# Designing a minibinder for a bacterial MPN domain-containing protein

Target, an MPN domain-containing protein: MVAEGPEVVSYGSDAISPEAAYACLRPVLDDRPTEEFWVLLLDGRHRVLGLAQVTVGTLTASLVHPREVFGPAIRLGAAGLIVAHNHPSGDPEPSTEDLEVTRRLLEVGKLVGIPLLDHLVMGDGSFVSLRRRMGF

Starting binder: SAILETGMEYIKEVLERNPREELKKVLEELFYDIKEYLEKNGMYLSNEIMLVVFEAAVAKVARKYFSPEEAEEIIKAADEVVDKLQ

Predicted structure:
């Protein structure tokens, strides 16, 4: 697991830069033949602390356990996180399950004080920001 | 919130007064104490979520009140306790 990156993810006027997060995540999620779920861990100055792969039991995002997402964040002292997963089909349109896991992770983030800043659904050369889609 | 702040003060006191040799045992007992405290204050969390909240609270206390070396030990022990209780 890459522990740290030197890159800064901007939270400018949109609060989040999905394009910058996408650029950080492409090296681990582009062209993956299976669905993978990853966490981008950020400090309070919007610097990347690291990337963590979440182990899921199946190909569906509905099996994402909050501890698998927040555990690495807690251990690294992250101030916030962005999650991402790919659709091997290349279609970044989020499923109902993608929306449900996002809501769950938003709630947990509020409880533990490590906010979920975005959820990117990555397709073939494209992505959807669930922050933008859902208005959070 | 006042509930979270009070719970974290309790965590701090427990960790300061107990020997680090018994850290995992202390943290396991602390988990149940915090769970009871939250329930008494109307917060009823699933075990899955309670474990995440506990681990986060312990980590915050460890980083705020203990040396970096001590915090690393406490956070590692908390992760192991959460694994056991999962």
């Amino acid at each position: 697991m890459v522990a740290e990156g030197p890159e800064v993810v901007s939270y400018g006027s949109d609060a989040i830069s999905p394009e910058a997060a996408y650029a950080c995540l492409r090296p681990v999620l582009d062209d993956r033949p299976t669905e993978e779920f990853w966490v981008l861990l950020l400090d309070g100055r919007h610097r990347v602390l690291g990337l963590a792969q979440v182990t899921v039991g199946t190909l569906t995002a509905s099996l994402v356990h909050p501890r698998e997402v927040f555990g690495p964040a807690i251990r690294l002292g992250a101030a916030g996180l962005i999650v991402a997963h790919n659709h091997p089909s290349g279609d970044p349109e989020p499923s109902t399950e993608d929306l449900e896991v996002t809501r769950r992770l938003l709630e947990v983030g509020k409880l533990v004080g490590i906010p979920l800043l975005d959820h990117l659904v990555m397709g073939d050369g494209s992505f959807v920001s669930l922050r933008r889609r859902m208005g959070f | 919130s006042a509930i979270l702040e009070t719970g974290m003060e309790y965590i701090k006191e427990v960790l300061e007064r107990n020997p680090r040799e018994e850290l995992k045992k202390v943290l396991e007992e602390l988990f149940y104490d915090i769970k009871e405290y939250l329930e008494k204050n109307g917060m009823y969390l699933s075990n899955e979520i309670m474990l995440v909240v506990f681990e986060a609270a312990v980590a915050k206390v460890a980083r705020k009140y203990f040396s970096p070396e001590e915090a690393e030990e406490i956070i590692k022990a908390a992760d192991e306790v959460v694994d056991k209780l999962q």

All structures and binding outcomes here are computed predictions, not measurements.

## Round 1: Val52→Ile, Ala59→Phe, Gln86→Tyr

Would these substitutions be considered affinity-maturing?

Prediction: No, they sharply erode modeled affinity. In the starting binder, Val52 rests against target Arg67 and Phe70, Ala59 grazes target Ile74, and Gln86 hydrogen-bonds to target Arg67. The variant has no reliable placement, perhaps because three larger side chains crowd the interface.

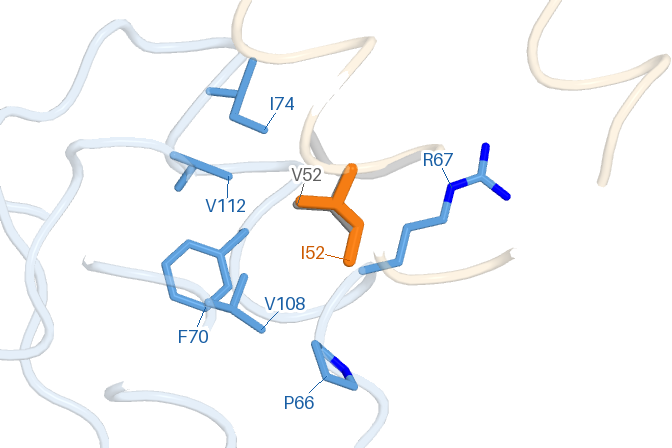
Val52→Ile, with the old side chain gray, the new one orange, and target residues including Arg67 and Phe70 blue. The close-ups each come from a single predicted structure, whose polar contacts are dashed; a bond that most other predictions lack is treated as absent in the text.

## Round 2: Lys60→Glu, Asp79→Thr, Asp83→Tyr

Rate this trio: helps, hurts, or neutral?

Prediction: Hurts badly. Binder Asp79 and Asp83 originally form salt bridges with target Arg67, and Asp79 also pairs with target Arg75. Binder Lys60 donates a hydrogen bond to the target's Val112 backbone, which glutamate cannot do. Removing these charged groups may explain why no dependable complex emerges.

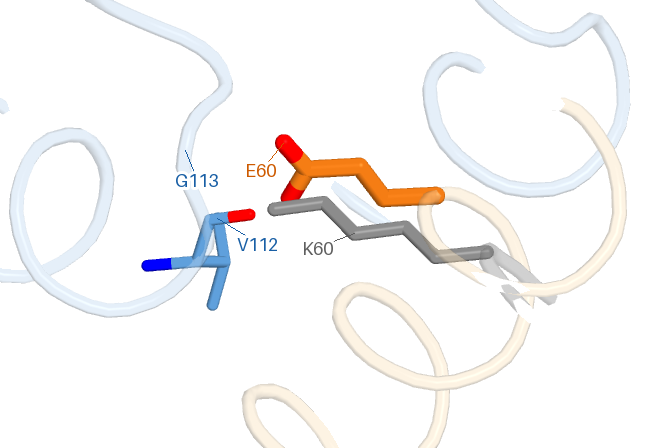
Lys60→Glu, overlaid on the earlier pose beside target Val112 and Gly113.

## Round 3: Glu55→Gln, Lys60→Leu, Arg63→Glu

Do these changes make the binder stickier to the target?

Prediction: No, it is expected to be far less sticky. Binder Glu55 loses the charge that pairs with target Arg67. Binder Lys60 and Arg63, which hydrogen-bond to the target backbone at Val112 and at Ile74 and Arg75 respectively, give way to side chains lacking donors. Where the variant would sit is uncertain.

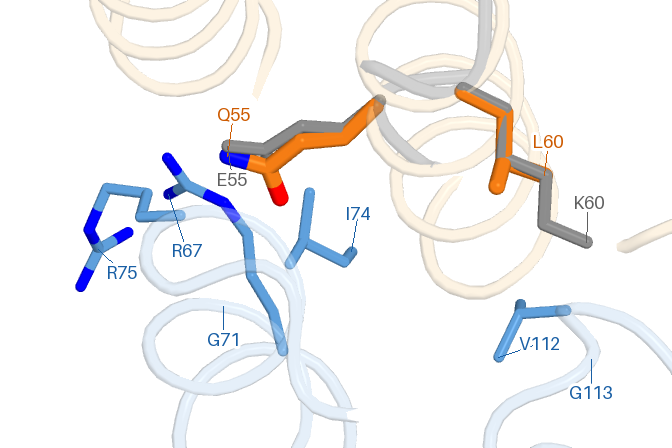
Glu55→Gln and Lys60→Leu, overlaid on the earlier pose near target Arg67, Ile74 and Val112.

## Round 4: Ile49→Gln, Arg63→Lys

Would this pair count as affinity-maturing?

Prediction: No, it erodes computed affinity. Binder position 49 trades nonpolar contact with target Pro66 for a hydrogen bond to target Glu107 and contact with Leu111. Binder Lys63 keeps the bond to the target's Ile74 backbone but not to Arg75, plausibly because lysine lacks arginine's broad, forked tip.

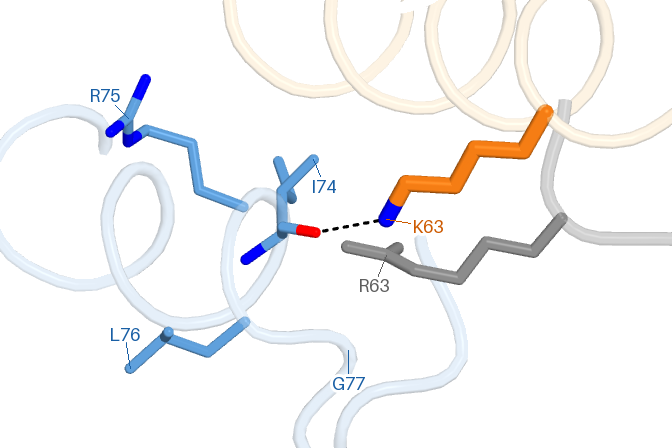
Arg63→Lys beside target Ile74, Arg75, Leu76 and Gly77.

## Round 5: Leu45→Tyr, Ala56→Asp

Does this combination help, hurt, or make no difference?

Prediction: It hurts greatly. Binder Leu45 only skims target Leu111, whereas binder Ala56 nestles against target Ile74 and Val112. Burying aspartate's charge there is probably costly, though the variant yields no trustworthy arrangement to inspect.

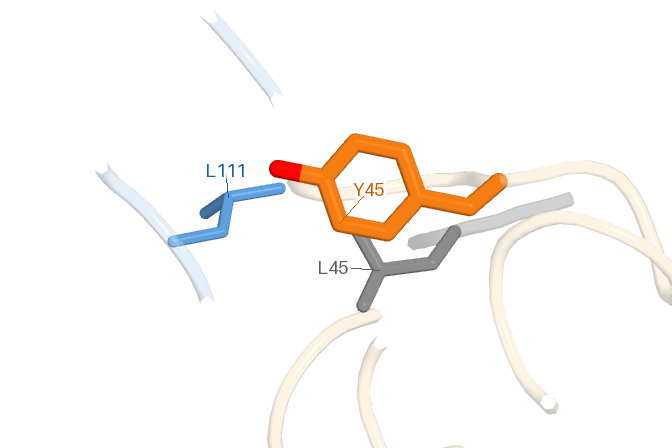
Leu45→Tyr, overlaid on the earlier pose near target Leu111.

## Round 6: Leu38→Arg, Ala56→Thr, Asp79→Glu

Is the binder stickier with these substitutions?

Prediction: No, it is modeled as less sticky. Binder Thr56 keeps target Ile74 and Val112 and adds Ile114. Binder Glu79 retains the salt bridge to target Arg75 but lets go of Arg67, and binder Glu48 loses its bridge to target Arg104. Position 38 makes no lasting target contact either way, so any effect there is probably indirect.

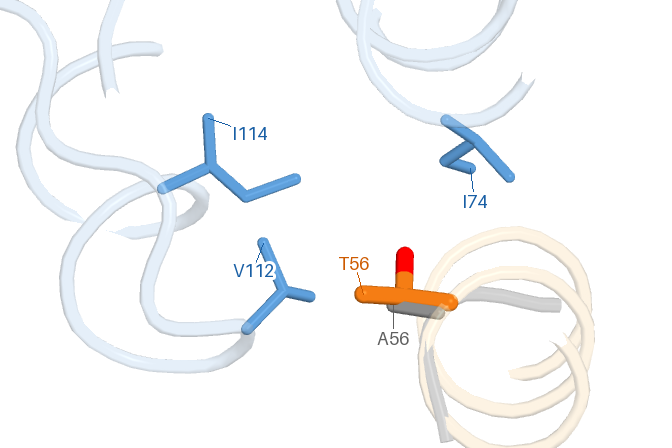
Ala56→Thr among target Ile74, Val112 and Ile114.

## Round 7: Glu48→Met, Val82→Trp

Would these two changes mature affinity?

Prediction: No, expected affinity falls steeply, and the starting binder remains the best design so far. Methionine cannot reproduce binder Glu48's salt bridge to target Arg104 and is a poor hydrogen-bond partner for target His65. Tryptophan adds bulk where binder Val82 meets target Arg67. Either could explain why the variant finds no clear placement.

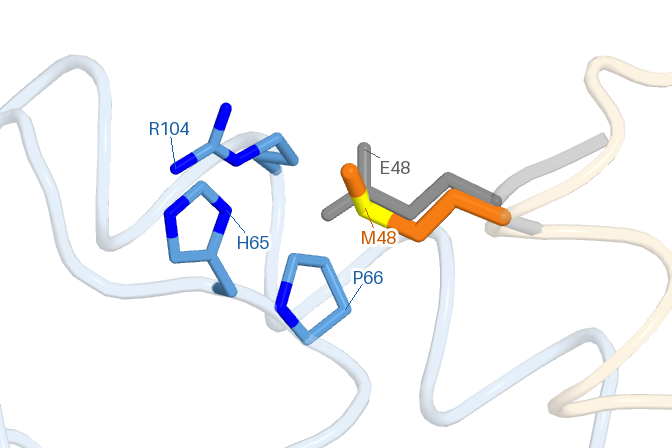
Glu48→Met near target His65, Pro66 and Arg104.

## Round 8: Ser46→Glu, Val82→Ala

Rate this pair: helps, hurts, or neutral?

Prediction: Helps greatly, and both substitutions carry forward. In a binder loop, Ser46 has no steady partner, but the longer, negative Glu46 forms a salt bridge with target Arg104. Binder Ala82 largely withdraws from target Arg67, while binder Glu48 gains packing against target His65. The new charge pair is a plausible cause, though neither substitution is tested alone.

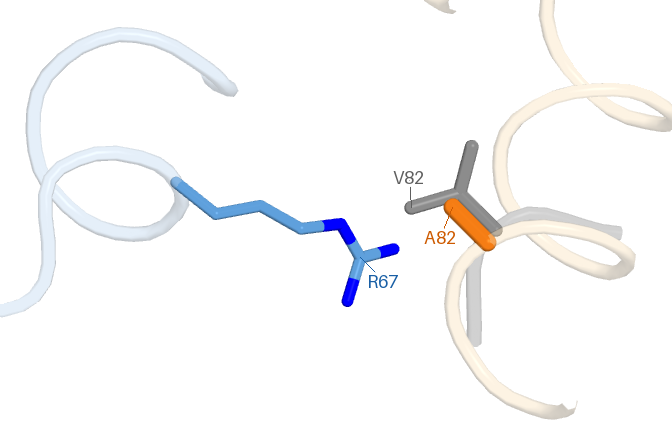
Val82→Ala beside target Arg67.

## Round 9: Glu46→Trp, Glu48→Ser, Leu51→Trp

Do these substitutions make the best design so far stickier?

Prediction: No, much less sticky in the model. Both binder salt bridges to target Arg104 vanish, along with binder Leu51's packing against target Arg67. None of the replacements holds a steady contact, and the binder shifts position, suggesting that aromatic bulk cannot stand in for the lost interactions.

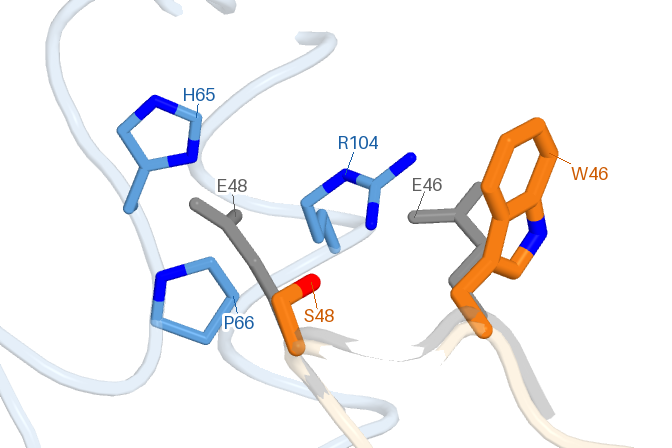
Glu46→Trp and Glu48→Ser with target His65, Pro66 and Arg104.

## Round 10: Glu48→Ser, Val52→Ile, Arg63→Trp

Would this set be considered affinity-maturing?

Prediction: No, it severely erodes modeled affinity. The binder's short Ser48 hardly reaches target Arg104, and its Ile52 loses target Phe70 while keeping valine's other partners. Binder Trp63 leans on target Arg75 and Gly77 without arginine's hydrogen bonds to the backbone. The added packing apparently does not cover these losses.

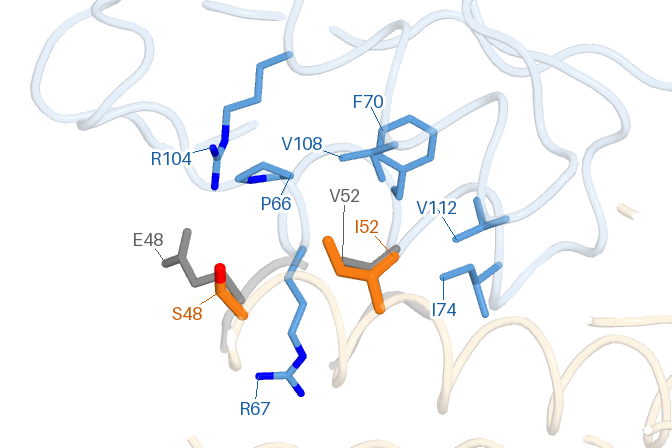
Val52→Ile and Glu48→Ser near target Pro66, Arg67, Phe70 and Arg104.

## Round 11: Glu48→Tyr, Arg63→Gly

Are these changes helpful, harmful, or neutral?

Prediction: Very harmful. Binder Tyr48 keeps only the contact with target Pro66, and binder Glu46 also loses its bridge to target Arg104. Binder Gly63 has no side chain to reach the target backbone, so polar links disappear at both ends of the binder's third helix.

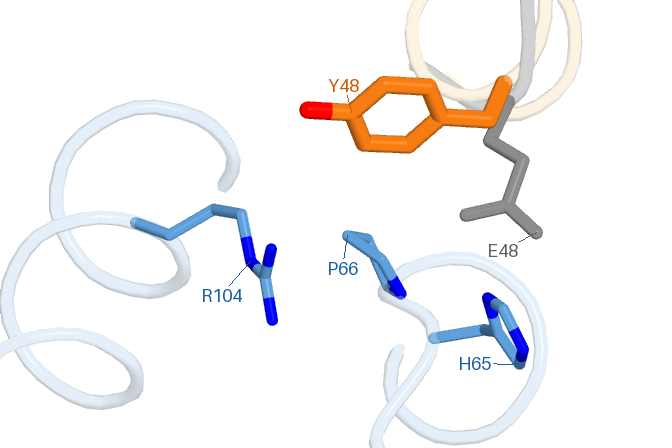
Glu48→Tyr beside target His65, Pro66 and Arg104.

## Round 12: Ala59→Leu, Ala82→Ile

Does enlarging these alanines make the binder stickier?

Prediction: No, it is expected to be far less sticky. Binder Leu59 now presses against target Ile74 and Arg75, while Ile82, like alanine, only brushes target Arg67. Binder Glu55 gains a bridge to target Arg75, but binder Val52 loses target Phe70 and binder Asp79 loses its bonds to Arg67. Extra bulk may disturb the neighboring fit.

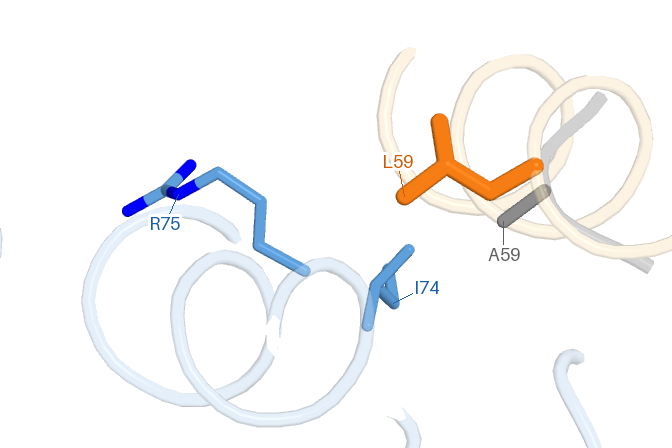
Ala59→Leu beside target Ile74 and Arg75.

## Round 13: Tyr37→Phe, Ala56→Thr, Asp79→Glu

Would this trio count as affinity-maturing?

Prediction: Yes, computed affinity improves, and all three carry forward. Binder Thr56 still meets target Ile74 and Val112, and position 37 stays off the interface. Binder Glu79 keeps the salt bridge to target Arg75 and a backbone hydrogen bond to target Arg67, but loses the Arg67 bridge. Binder Glu48 gains packing against Arg67 and a hydrogen bond to its backbone, which may compensate.

Thr56 and Glu79 also appear in the unsuccessful round 6, so the third substitution or the changes from round 8 presumably make the difference.

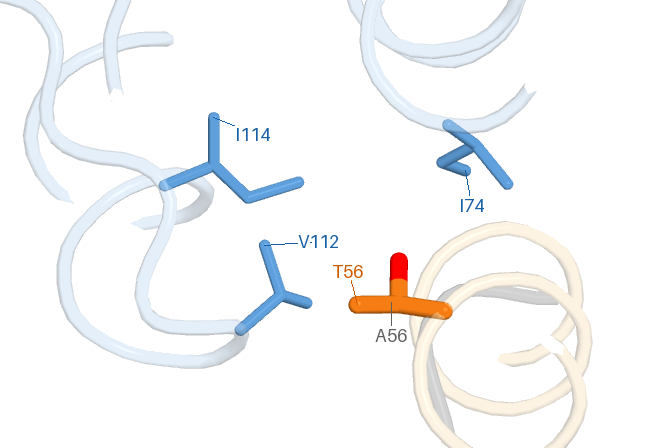
Ala56→Thr with target Ile74, Val112 and Ile114.

## Round 14: Ile49→Ala, Asp83→Ala, Gln86→Glu

Rate these substitutions: helpful, harmful, or neutral?

Prediction: Strongly harmful. Trimming binder Ile49 removes its packing against target Pro66 and Val108. Target Arg67 loses both the salt bridge from binder Asp83 and the hydrogen bond from binder Gln86. Binder Glu48 also parts from target Pro66 and Arg67, suggesting that these contacts support one another.

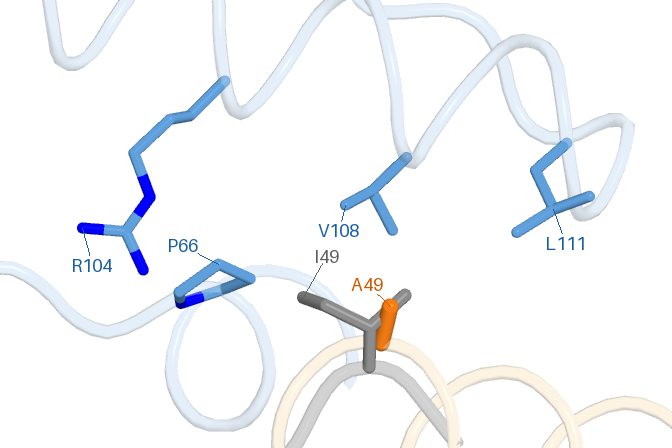
Ile49→Ala near target Pro66, Arg104, Val108 and Leu111.

## Round 15: Met43→Asp, Glu72→Gln, Lys76→Gln

Does this set make the binder stickier?

Prediction: No, it is modeled as about equally sticky and is not kept. Binder Met43 merely grazes target Leu111, and Asp43 has no steady partner. Binder positions 72 and 76 hold no lasting contact before or after, which probably explains the tolerance.

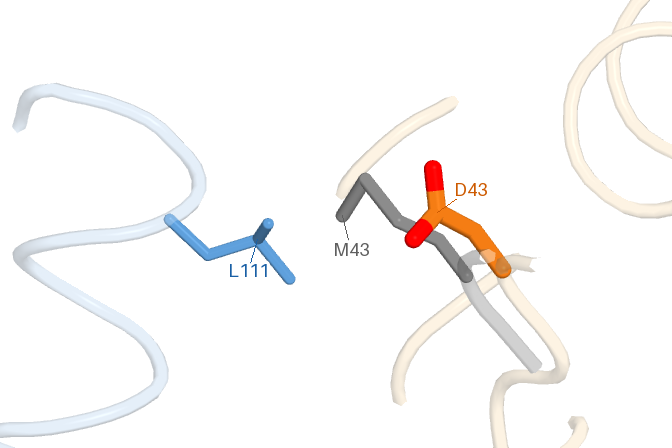
Met43→Asp with target Leu111.

## Round 16: Tyr10→Met, Glu48→Asp

Would this pair mature affinity?

Prediction: No, it erodes expected affinity. Binder Asp48 keeps the negative charge but loses the bridge to target Arg104 and only skims target His65, Pro66 and Arg67. Being one carbon shorter, it probably lacks the reach. Binder position 10 stays off the interface, though it could affect the fold.

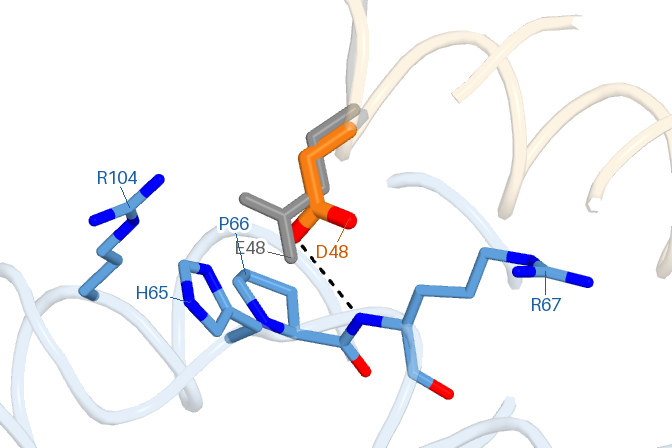
Glu48→Asp near target His65, Pro66, Arg67 and Arg104.

## What this target wants from a binder

The best design overall comes from round 13 and is predicted to bind far better than the start. It carries Tyr37→Phe, Ser46→Glu, Ala56→Thr, Asp79→Glu and Val82→Ala.

Final binder: SAILETGMEYIKEVLERNPREELKKVLEELFYDIKEFLEKNGMYLENEIMLVVFETAVAKVARKYFSPEEAEEIIKAAEEVADKLQ

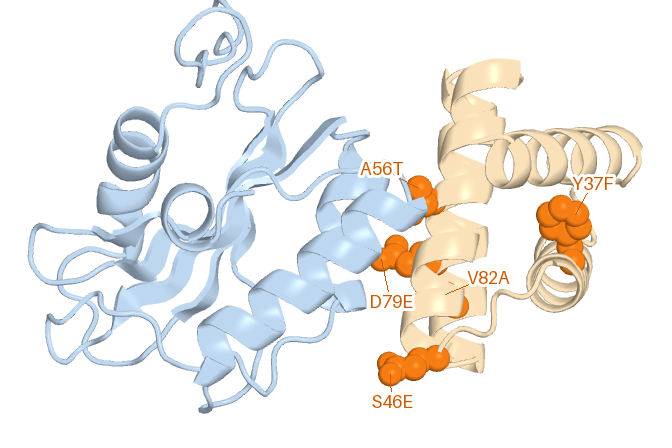
The final complex, with the target pale blue, the binder pale orange, and side chains that differ from the start as orange spheres.

The predictions favor acidic side chains facing the target's arginines: binder Glu46 and Glu48 for Arg104, Glu55 and Asp83 for Arg67, and Glu79 for Arg75. Every variant that replaces binder Glu48 fares worse, even with aspartate.

They also favor compact packing from binder Ile49, Val52, Val53 and Thr56 against the target's nonpolar patch of Pro66, Phe70, Ile74, Val108, Leu111 and Val112. Around it, binder Lys60 and Arg63 supply long hydrogen-bond donors to the target backbone, and binder Gln86 bonds to target Arg67.

The predictions disfavor stripping away these polar groups, shrinking binder position 49, placing a charge at 56, or adding bulk at 52, 59 or 82. Because substitutions always come in groups, each of these single-position lessons remains an inference.